Engineer: A lone phenylalanine sits among the helical residues of the binding site on our target, the anti-sigma factor antagonist from Nitrospirota.

The target sequence is: MVDVVVRSVKGATVVDLHGRLDYRARWQLKAVINQCCLTEPEHLIVNLEDVTFIDSAGLGFLVLAYLRFTGLKRRMTWIQPKGAMATVFDDLRLRELVPIFTTEQEALAIV

The starting minibinder, 89 residues long, is: MSEMEKQEEKAEKKGLLAIFLKIVLSENGEAPPDPKKPATPEQKEKAKKMLRKYISDIEKELEEEEDPLDRSWLEDEKRFYEFGLKLLN

Computed backbone of the complex, before any changes:
């Protein structure tokens, strides 16, 4: 189960995700991103700092969301998870595909 | 879309597919493949089998999904997996 908080921060929308991104969470993630698309932010930041687990379905949905958002010519970036989950993201070399930052301040600075 | 932009998008999706295959194969309790090495024929066939299963599952969900936005996500997901199958051939 994932908990989701949506915030507006100076021209960007931040989606804070907490807990487990697995196949059960895919509908929550889809619903949140669809709702963000309705407000049409130019920059959506997906904050993964407090994600403690992700499986292939959760990761697939995150990547698909990235591709959909950039296909609409809008920007999506991620804030990397902490601890062991950060190692998983590094091993998968996700930074070569998605703009991933270590802090919200860095993500907001890319204007 | 220019030829350069199409080539860059194709390369991005090919890299994305390699990352996704690593995760999908590891979900079945196998050691994840080294993303720096070409996939073996055995790894490719297993990934194709899993992608076909995912596509079949999406098709079943589409039979019952009536909300246009949810259908759009399912159709995009199916298209993504079908593209992955083409890259593996």
């Amino acid at each position: 189960m994932v908990d989701v908080v949506v915030r507006s921060v100076k021209g960007a929308t931040v989606v804070d995700l907490h807990g487990r991104l697995d196949y059960r969470a895919r509908w929550q993630l889809k619903a949140v991103i669809n709702q963000c698309c309705l407000t049409e932010p130019e920059h959506l930041i997906v904050n993964l700092e407090d994600v403690t687990f992700i499986d292939s379905a959760g990761l697939g949905f995150l990547v698909l969301a990235y591709l959909r958002f950039t296909g609409l010519k809008r920007r999506m970036t991620w804030i990397q998870p902490k601890g062991a989950m950060a190692t998983v993201f590094d091993d998968l070399r996700l930074r070569e595909l998605v703009p991933i930052f270590t802090t919200e301040q860095e993500a907001l600075a890319i204007v | 879309m220019s030829e350069m932009e199409k080539q860059e998008e194709k390369a991005e999706k090919k890299g994305l597919l390699a990352i996704f295959l690593k995760i999908v194969l590891s979900e079945n309790g196998e050691a994840p493949p080294d993303p720096k090495k070409p996939a073996t024929p055995e790894q490719k066939e297993k990934a194709k089998k899993m992608l076909r299963k995912y596509i079949s599952d999406i098709e079943k969900e589409l039979e019952e999904e009536e909300d246009p936005l949810d259908r759009s996500w399912l159709e995009d997901e199916k298209r993504f997996y079908e593209f992955g199958l083409k890259l593996l051939n």

Analyst: Every structure and outcome here is a computed prediction, and none comes from an assay. Each trial alters the best binder so far, the incumbent, and is compared with it. The starting design has no reliable placement on the target.

Engineer: Does glutamate in place of Trp73, in binder helix 3, make a stronger or weaker binder?

Analyst: Weaker, by prediction. Neither version docks convincingly, so I can only infer that trading a large aromatic ring for a charge removes useful packing surface.

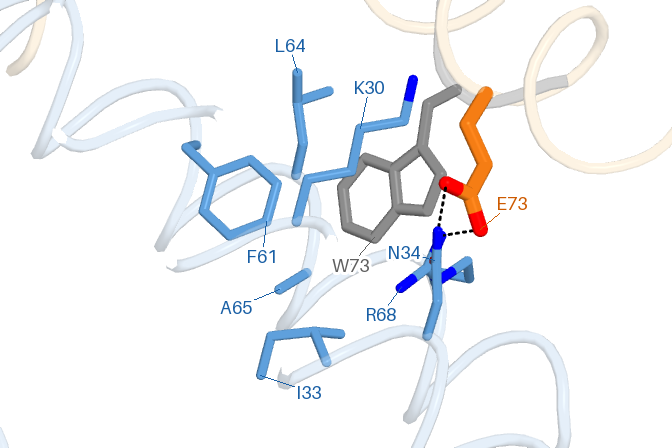
Glutamate (orange) in place of Trp73 (gray), with target residues in blue, including Ile33, Phe61 and Leu64. Throughout, dashed lines are the polar contacts of just the one model drawn; the description keeps to bonds found in a majority of the models.

Engineer: How does isoleucine in place of Glu77, on the same helix, affect affinity?

Analyst: No discernible effect is predicted. The position becomes hydrophobic, but the pose stays uncertain.

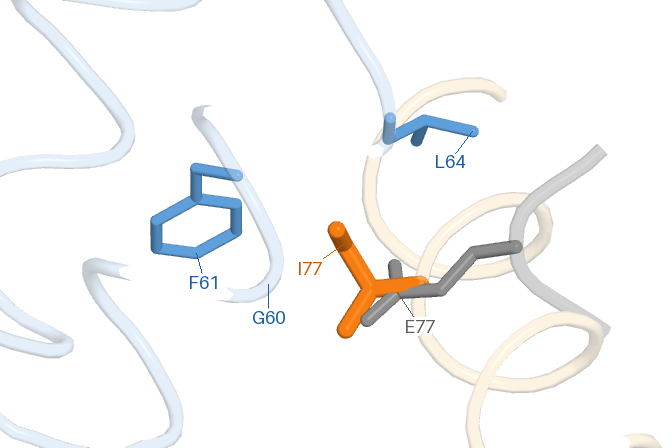
Isoleucine in place of Glu77, with target Gly60, Phe61 and Leu64.

Engineer: What follows from phenylalanine in place of Tyr54, in helix 2, with lysine in place of Glu77?

Analyst: Nothing, as modelled. Removing a hydroxyl and reversing a charge still leaves no dependable contacts to interpret.

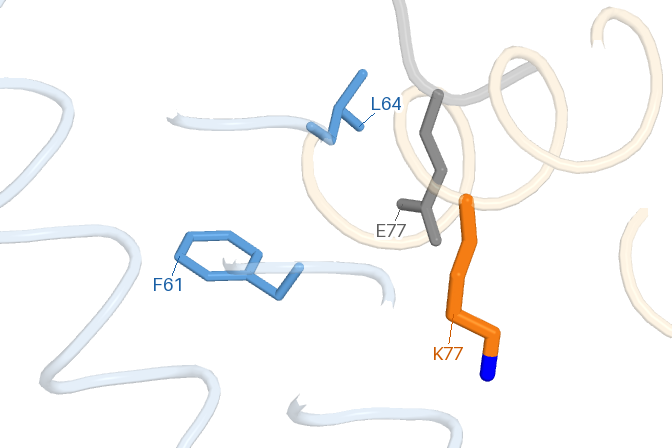
Lysine in place of Glu77, with target Phe61 and Leu64.

Engineer: In helix 1, is methionine in place of Leu16 with lysine in place of Ile23 stronger or weaker?

Analyst: Neither; predicted binding is about level with the incumbent's, and the placement remains unresolved.

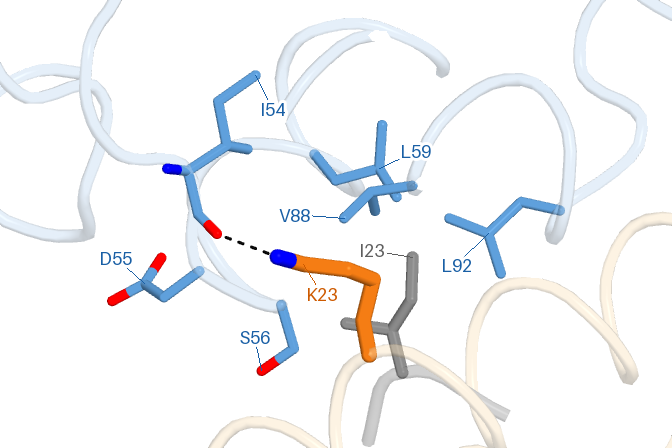
Lysine in place of Ile23, with target Asp55, Ser56, Leu59 and Leu92.

Engineer: What do glutamine in place of Asp70 and lysine in place of Trp73, both in helix 3, do to affinity?

Analyst: Predicted affinity decreases, again without a trustworthy pose. Both charges tried at 73 accompany a decline, suggesting the ring matters, though glutamine may contribute here.

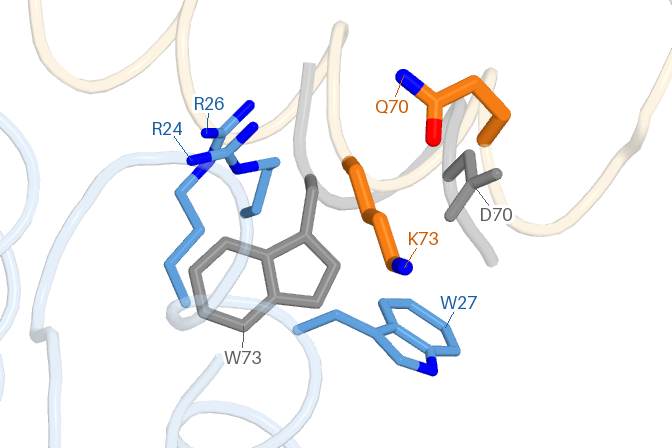
Lysine in place of Trp73 and glutamine in place of Asp70, with the old binder overlaid on the new pose beside target Arg24, Arg26 and Trp27.

Engineer: A verdict on the consequence of glutamine in place of Leu16?

Analyst: None, by prediction. A polar side chain here leaves the docking just as unclear, and the starting design remains the incumbent.

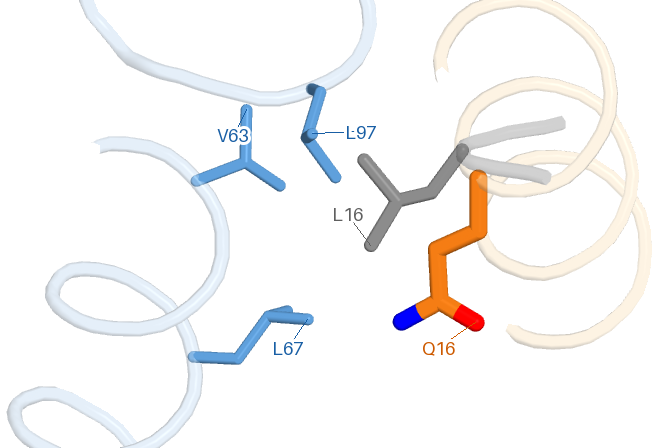
Glutamine in place of Leu16, with target Val63, Leu67 and Leu97.

Engineer: Stronger or weaker with isoleucine in place of Lys22, in helix 1, and aspartate in place of Glu61, in helix 2?

Analyst: About on par, as computed. A pose does emerge, with Ile22 against target Leu92 and Asp61 forming a salt bridge to target Arg26, but neither replacement is kept.

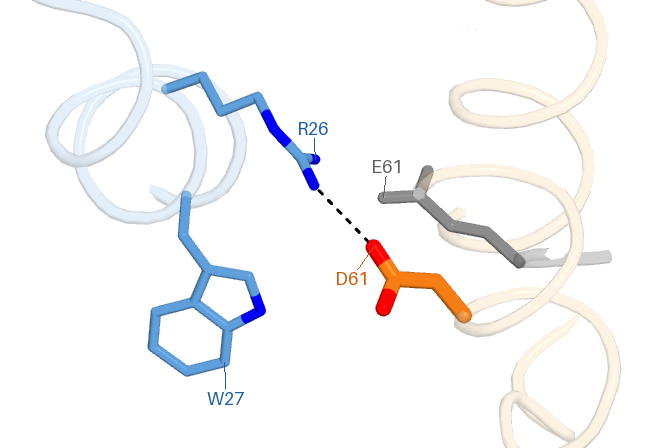
Aspartate in place of Glu61, with target Arg26 and Trp27.

Engineer: How does affinity respond to tyrosine in place of Glu12 and arginine in place of Lys14, in helix 1?

Analyst: Predicted affinity increases, and both carry forward. Where the start had no settled pose, Tyr12 now rests on target Leu67, while Arg14 finds no lasting partner. A ring plausibly suits leucine better than a carboxylate does, but the trial doesn't separate the two replacements.

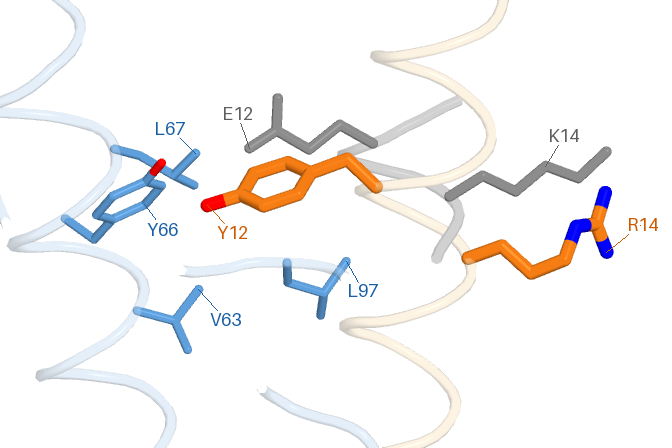
Tyrosine in place of Glu12 and arginine in place of Lys14, with target Val63, Tyr66, Leu67 and Leu97.

Engineer: Your verdict on alanine in place of Leu16?

Analyst: Unchanged, as modelled. Neither side chain consistently reaches the target, which may explain why shortening it costs nothing evident.

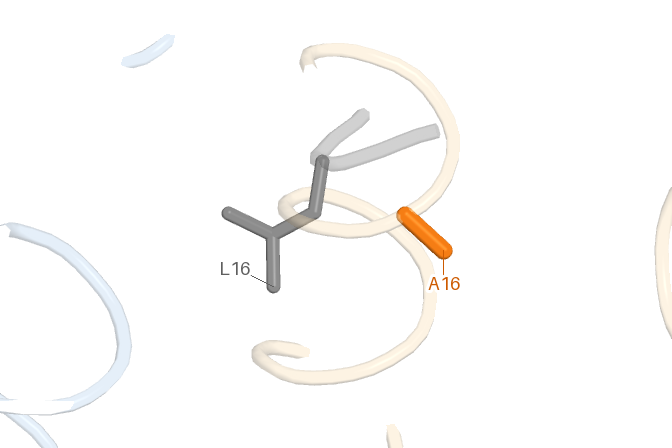
Alanine in place of Leu16, with the old binder overlaid on the new pose and no target residue near enough to draw.

Engineer: Is proline in place of Ile23 with aspartate in place of Leu69, in helix 3, stronger or weaker?

Analyst: Neither, by prediction, so the incumbent stays. Ile23 meets target Asp55, Ser56, Leu59 and Leu92; proline keeps only Ser56. Position 69 leaves target Asn34 and just grazes target Lys30, and binder Trp73 loses target Ile33. A new salt bridge from binder Asp70 to target Lys30 may compensate.

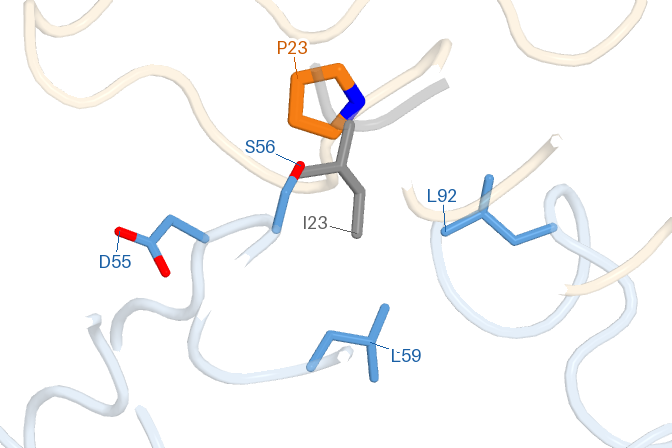
Proline in place of Ile23, with target Asp55, Ser56, Leu59 and Leu92.

Engineer: What is the effect on affinity of glutamine in place of Asp57, in helix 2?

Analyst: Computed affinity increases, giving a new incumbent. Aspartate only brushes target Tyr23, whereas glutamine lies against it, probably because a longer, neutral side chain suits the ring. Binder Lys13 and Leu16 also gain contact with target Leu67, and binder Ile19 with target Leu97.

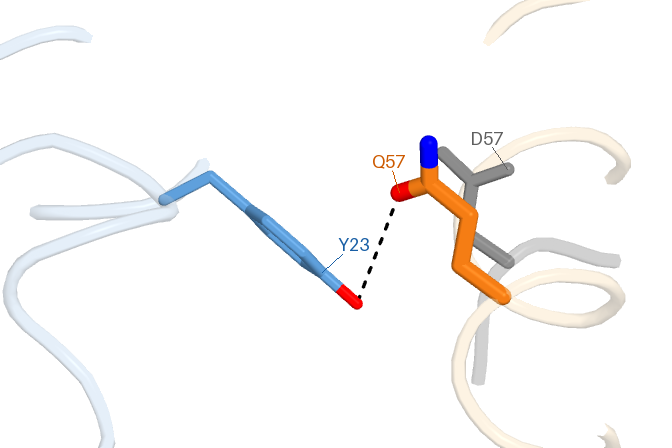
Glutamine in place of Asp57, with target Tyr23.

Engineer: A verdict on tryptophan in place of Ile23 with serine in place of Phe80, in helix 3?

Analyst: Decline, in predicted binding. Tryptophan keeps target Ser56, Leu59 and Leu92 and adds Ile54, Asp55 and Val88. Serine, however, gives up Phe80's contact with target Val63, and binder Lys13 loses target Leu67. Losing the phenyl ring may outweigh the gains, though either replacement could be responsible.

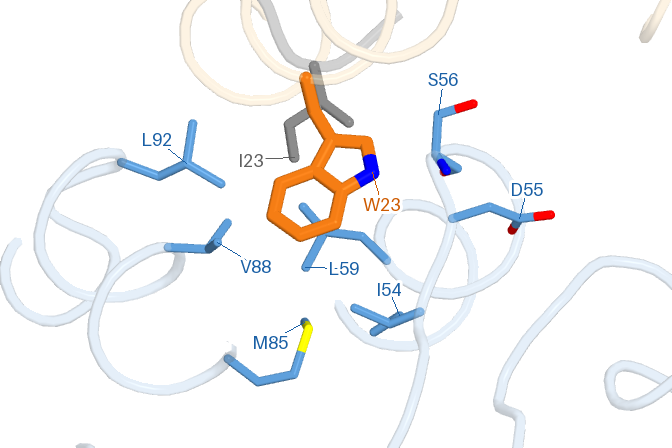
Tryptophan in place of Ile23, with target Ile54, Leu59, Val88 and Leu92.

Engineer: Does phenylalanine in place of Pro32, in a binder loop, bind more strongly or more weakly?

Analyst: More weakly, as modelled. Unlike proline, it settles against target Val88 and Leu92. But binder Ile19 loses target Leu92, and target Ser56 loses both its packing with binder Phe20 and its hydrogen bond with binder Tyr54. The new contacts seem to displace more useful ones.

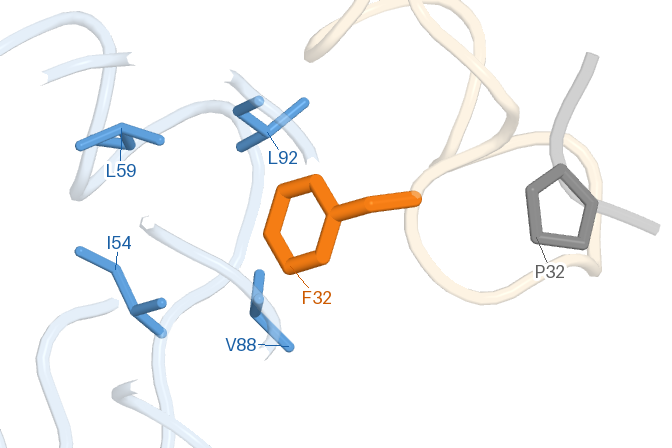
Phenylalanine in place of Pro32, with the old binder overlaid on the new pose beside target Ile54, Leu59, Val88 and Leu92.

Engineer: How does leucine in place of Glu77 affect affinity?

Analyst: Predicted affinity increases greatly, and this becomes the incumbent. Leucine gives up a salt bridge to target Arg26 but stays against target Phe61 and Leu64, a greasy patch that probably prefers hydrocarbon to charge. The pose shifts: binder Arg14 pairs with target Glu96 and binder Ile19 reaches target Leu59, while binder Tyr12, Lys13 and Leu16 lose target Leu97, Leu67 and Val63, respectively.

Engineer: Then why does isoleucine make no difference there?

Analyst: Hydrophobicity alone can't be the explanation. Isoleucine branches nearer the backbone and suits helices less well. Also, both it and lysine appear in a binder lacking a settled pose, where this position may matter less.

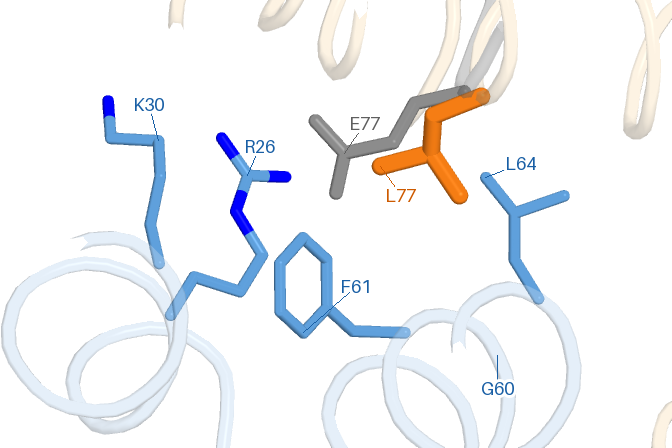
Leucine in place of Glu77, with target Arg26, Phe61 and Leu64.

Engineer: Lysine in place of Arg14 with aspartate in place of Glu61?

Analyst: Decline, by prediction. As the binder moves, lysine loses arginine's salt bridge to target Glu96 and its contact with target Leu97. Aspartate keeps the hydrogen bond to target Tyr23 but loses the bridge to target Arg26. Shorter reach may matter at either position, though Asp61 does reach that arginine in an earlier trial, so the pose probably counts too.

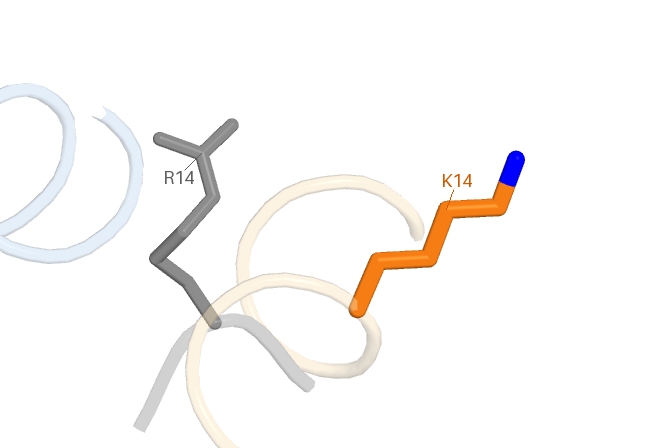
Lysine in place of Arg14, with the old binder overlaid on the new pose and no target residue near enough to draw.

Engineer: What happens to affinity with serine in place of Arg14 and tryptophan in place of Phe80?

Analyst: It is expected to decrease. Serine loses target Glu96 and Leu97 and merely skims Arg93. Phe80 covers target Val63, Leu64 and Leu67; tryptophan keeps Val63 but turns to Leu59, Gly60 and a hydrogen bond with the Ser56 backbone. The pose moves, and binder Lys22 loses its hydrogen bond to the backbone of target Ile54. Lost charge, added bulk or both could be the cause.

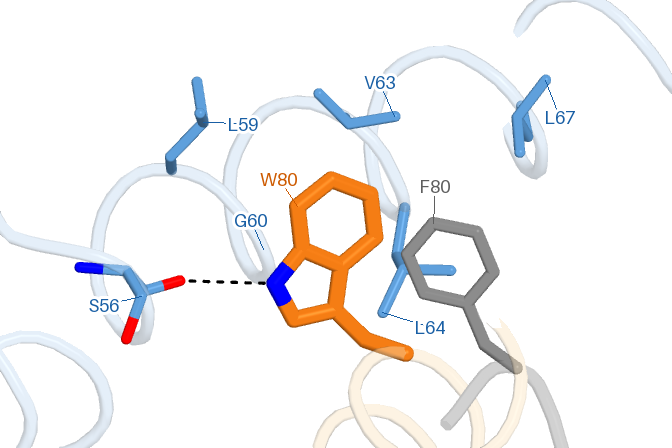
Tryptophan in place of Phe80, with target Ser56, Leu59, Gly60 and Val63.

Engineer: Stronger or weaker with histidine in place of Leu69 and tryptophan in place of Asp76, both in helix 3?

Analyst: Far weaker, as predicted. Position 69 moves from target Asn34 to Lys30. Position 76 trades its salt bridge with target Arg68 for contact with target Val63, Leu64 and Leu67 and a hydrogen bond to the Gly60 backbone. Binder Phe80 occupies that patch in the incumbent, so crowding may explain why the pose shifts and binder Leu21 loses target Leu92. Neither replacement is tested alone.

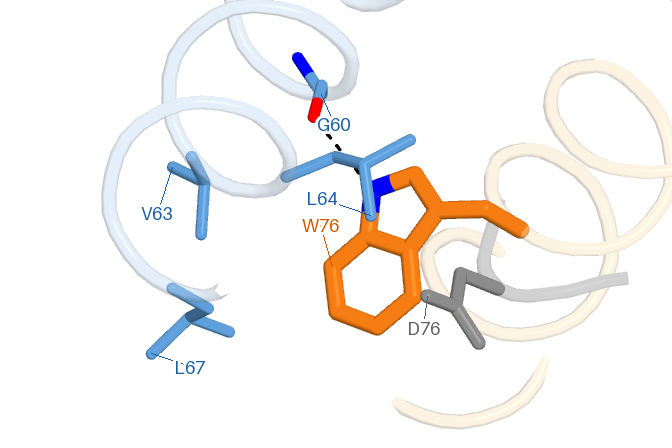
Tryptophan in place of Asp76, with the old binder overlaid on the new pose beside target Gly60, Val63, Leu64 and Leu67.

Engineer: Which design is best overall?

Analyst: The one carrying Tyr12, Arg14, Gln57 and Leu77. Its predicted binding is far better than the start's, and its interface is modelled with confidence.

Its sequence is: MSEMEKQEEKAYKRGLLAIFLKIVLSENGEAPPDPKKPATPEQKEKAKKMLRKYISQIEKELEEEEDPLDRSWLEDLKRFYEFGLKLLN

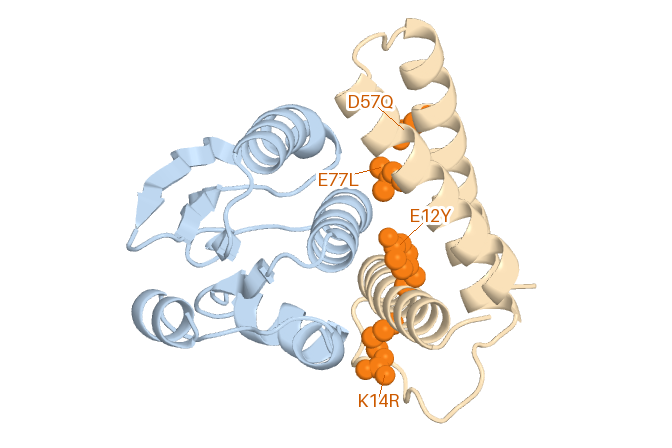
The whole final complex, with the target pale blue, the binder pale orange and side chains that differ from the start as orange spheres.

Engineer: So what does this target want from a binder?

Analyst: The predictions favor hydrophobic cover for the target helix bearing Phe61, Val63, Leu64 and Leu67, supplied by binder Trp73, Leu77 and Phe80, with Tyr12 alongside. They also favor neutral Gln57 against target Tyr23. Leu77, Gln57 and Trp73 have the clearest support, from single replacements.

Around that core, they favor complementary charges: binder Arg14, Glu61 and Asp76 opposite target Glu96, Arg26 and Arg68, although that evidence comes from paired replacements. Binder Lys22 and Tyr54 add hydrogen bonds to the target's Ile54 backbone and Ser56. The predictions argue against a charge at binder position 73, breaking those salt bridges, or adding bulky rings that win new contacts at the expense of existing ones.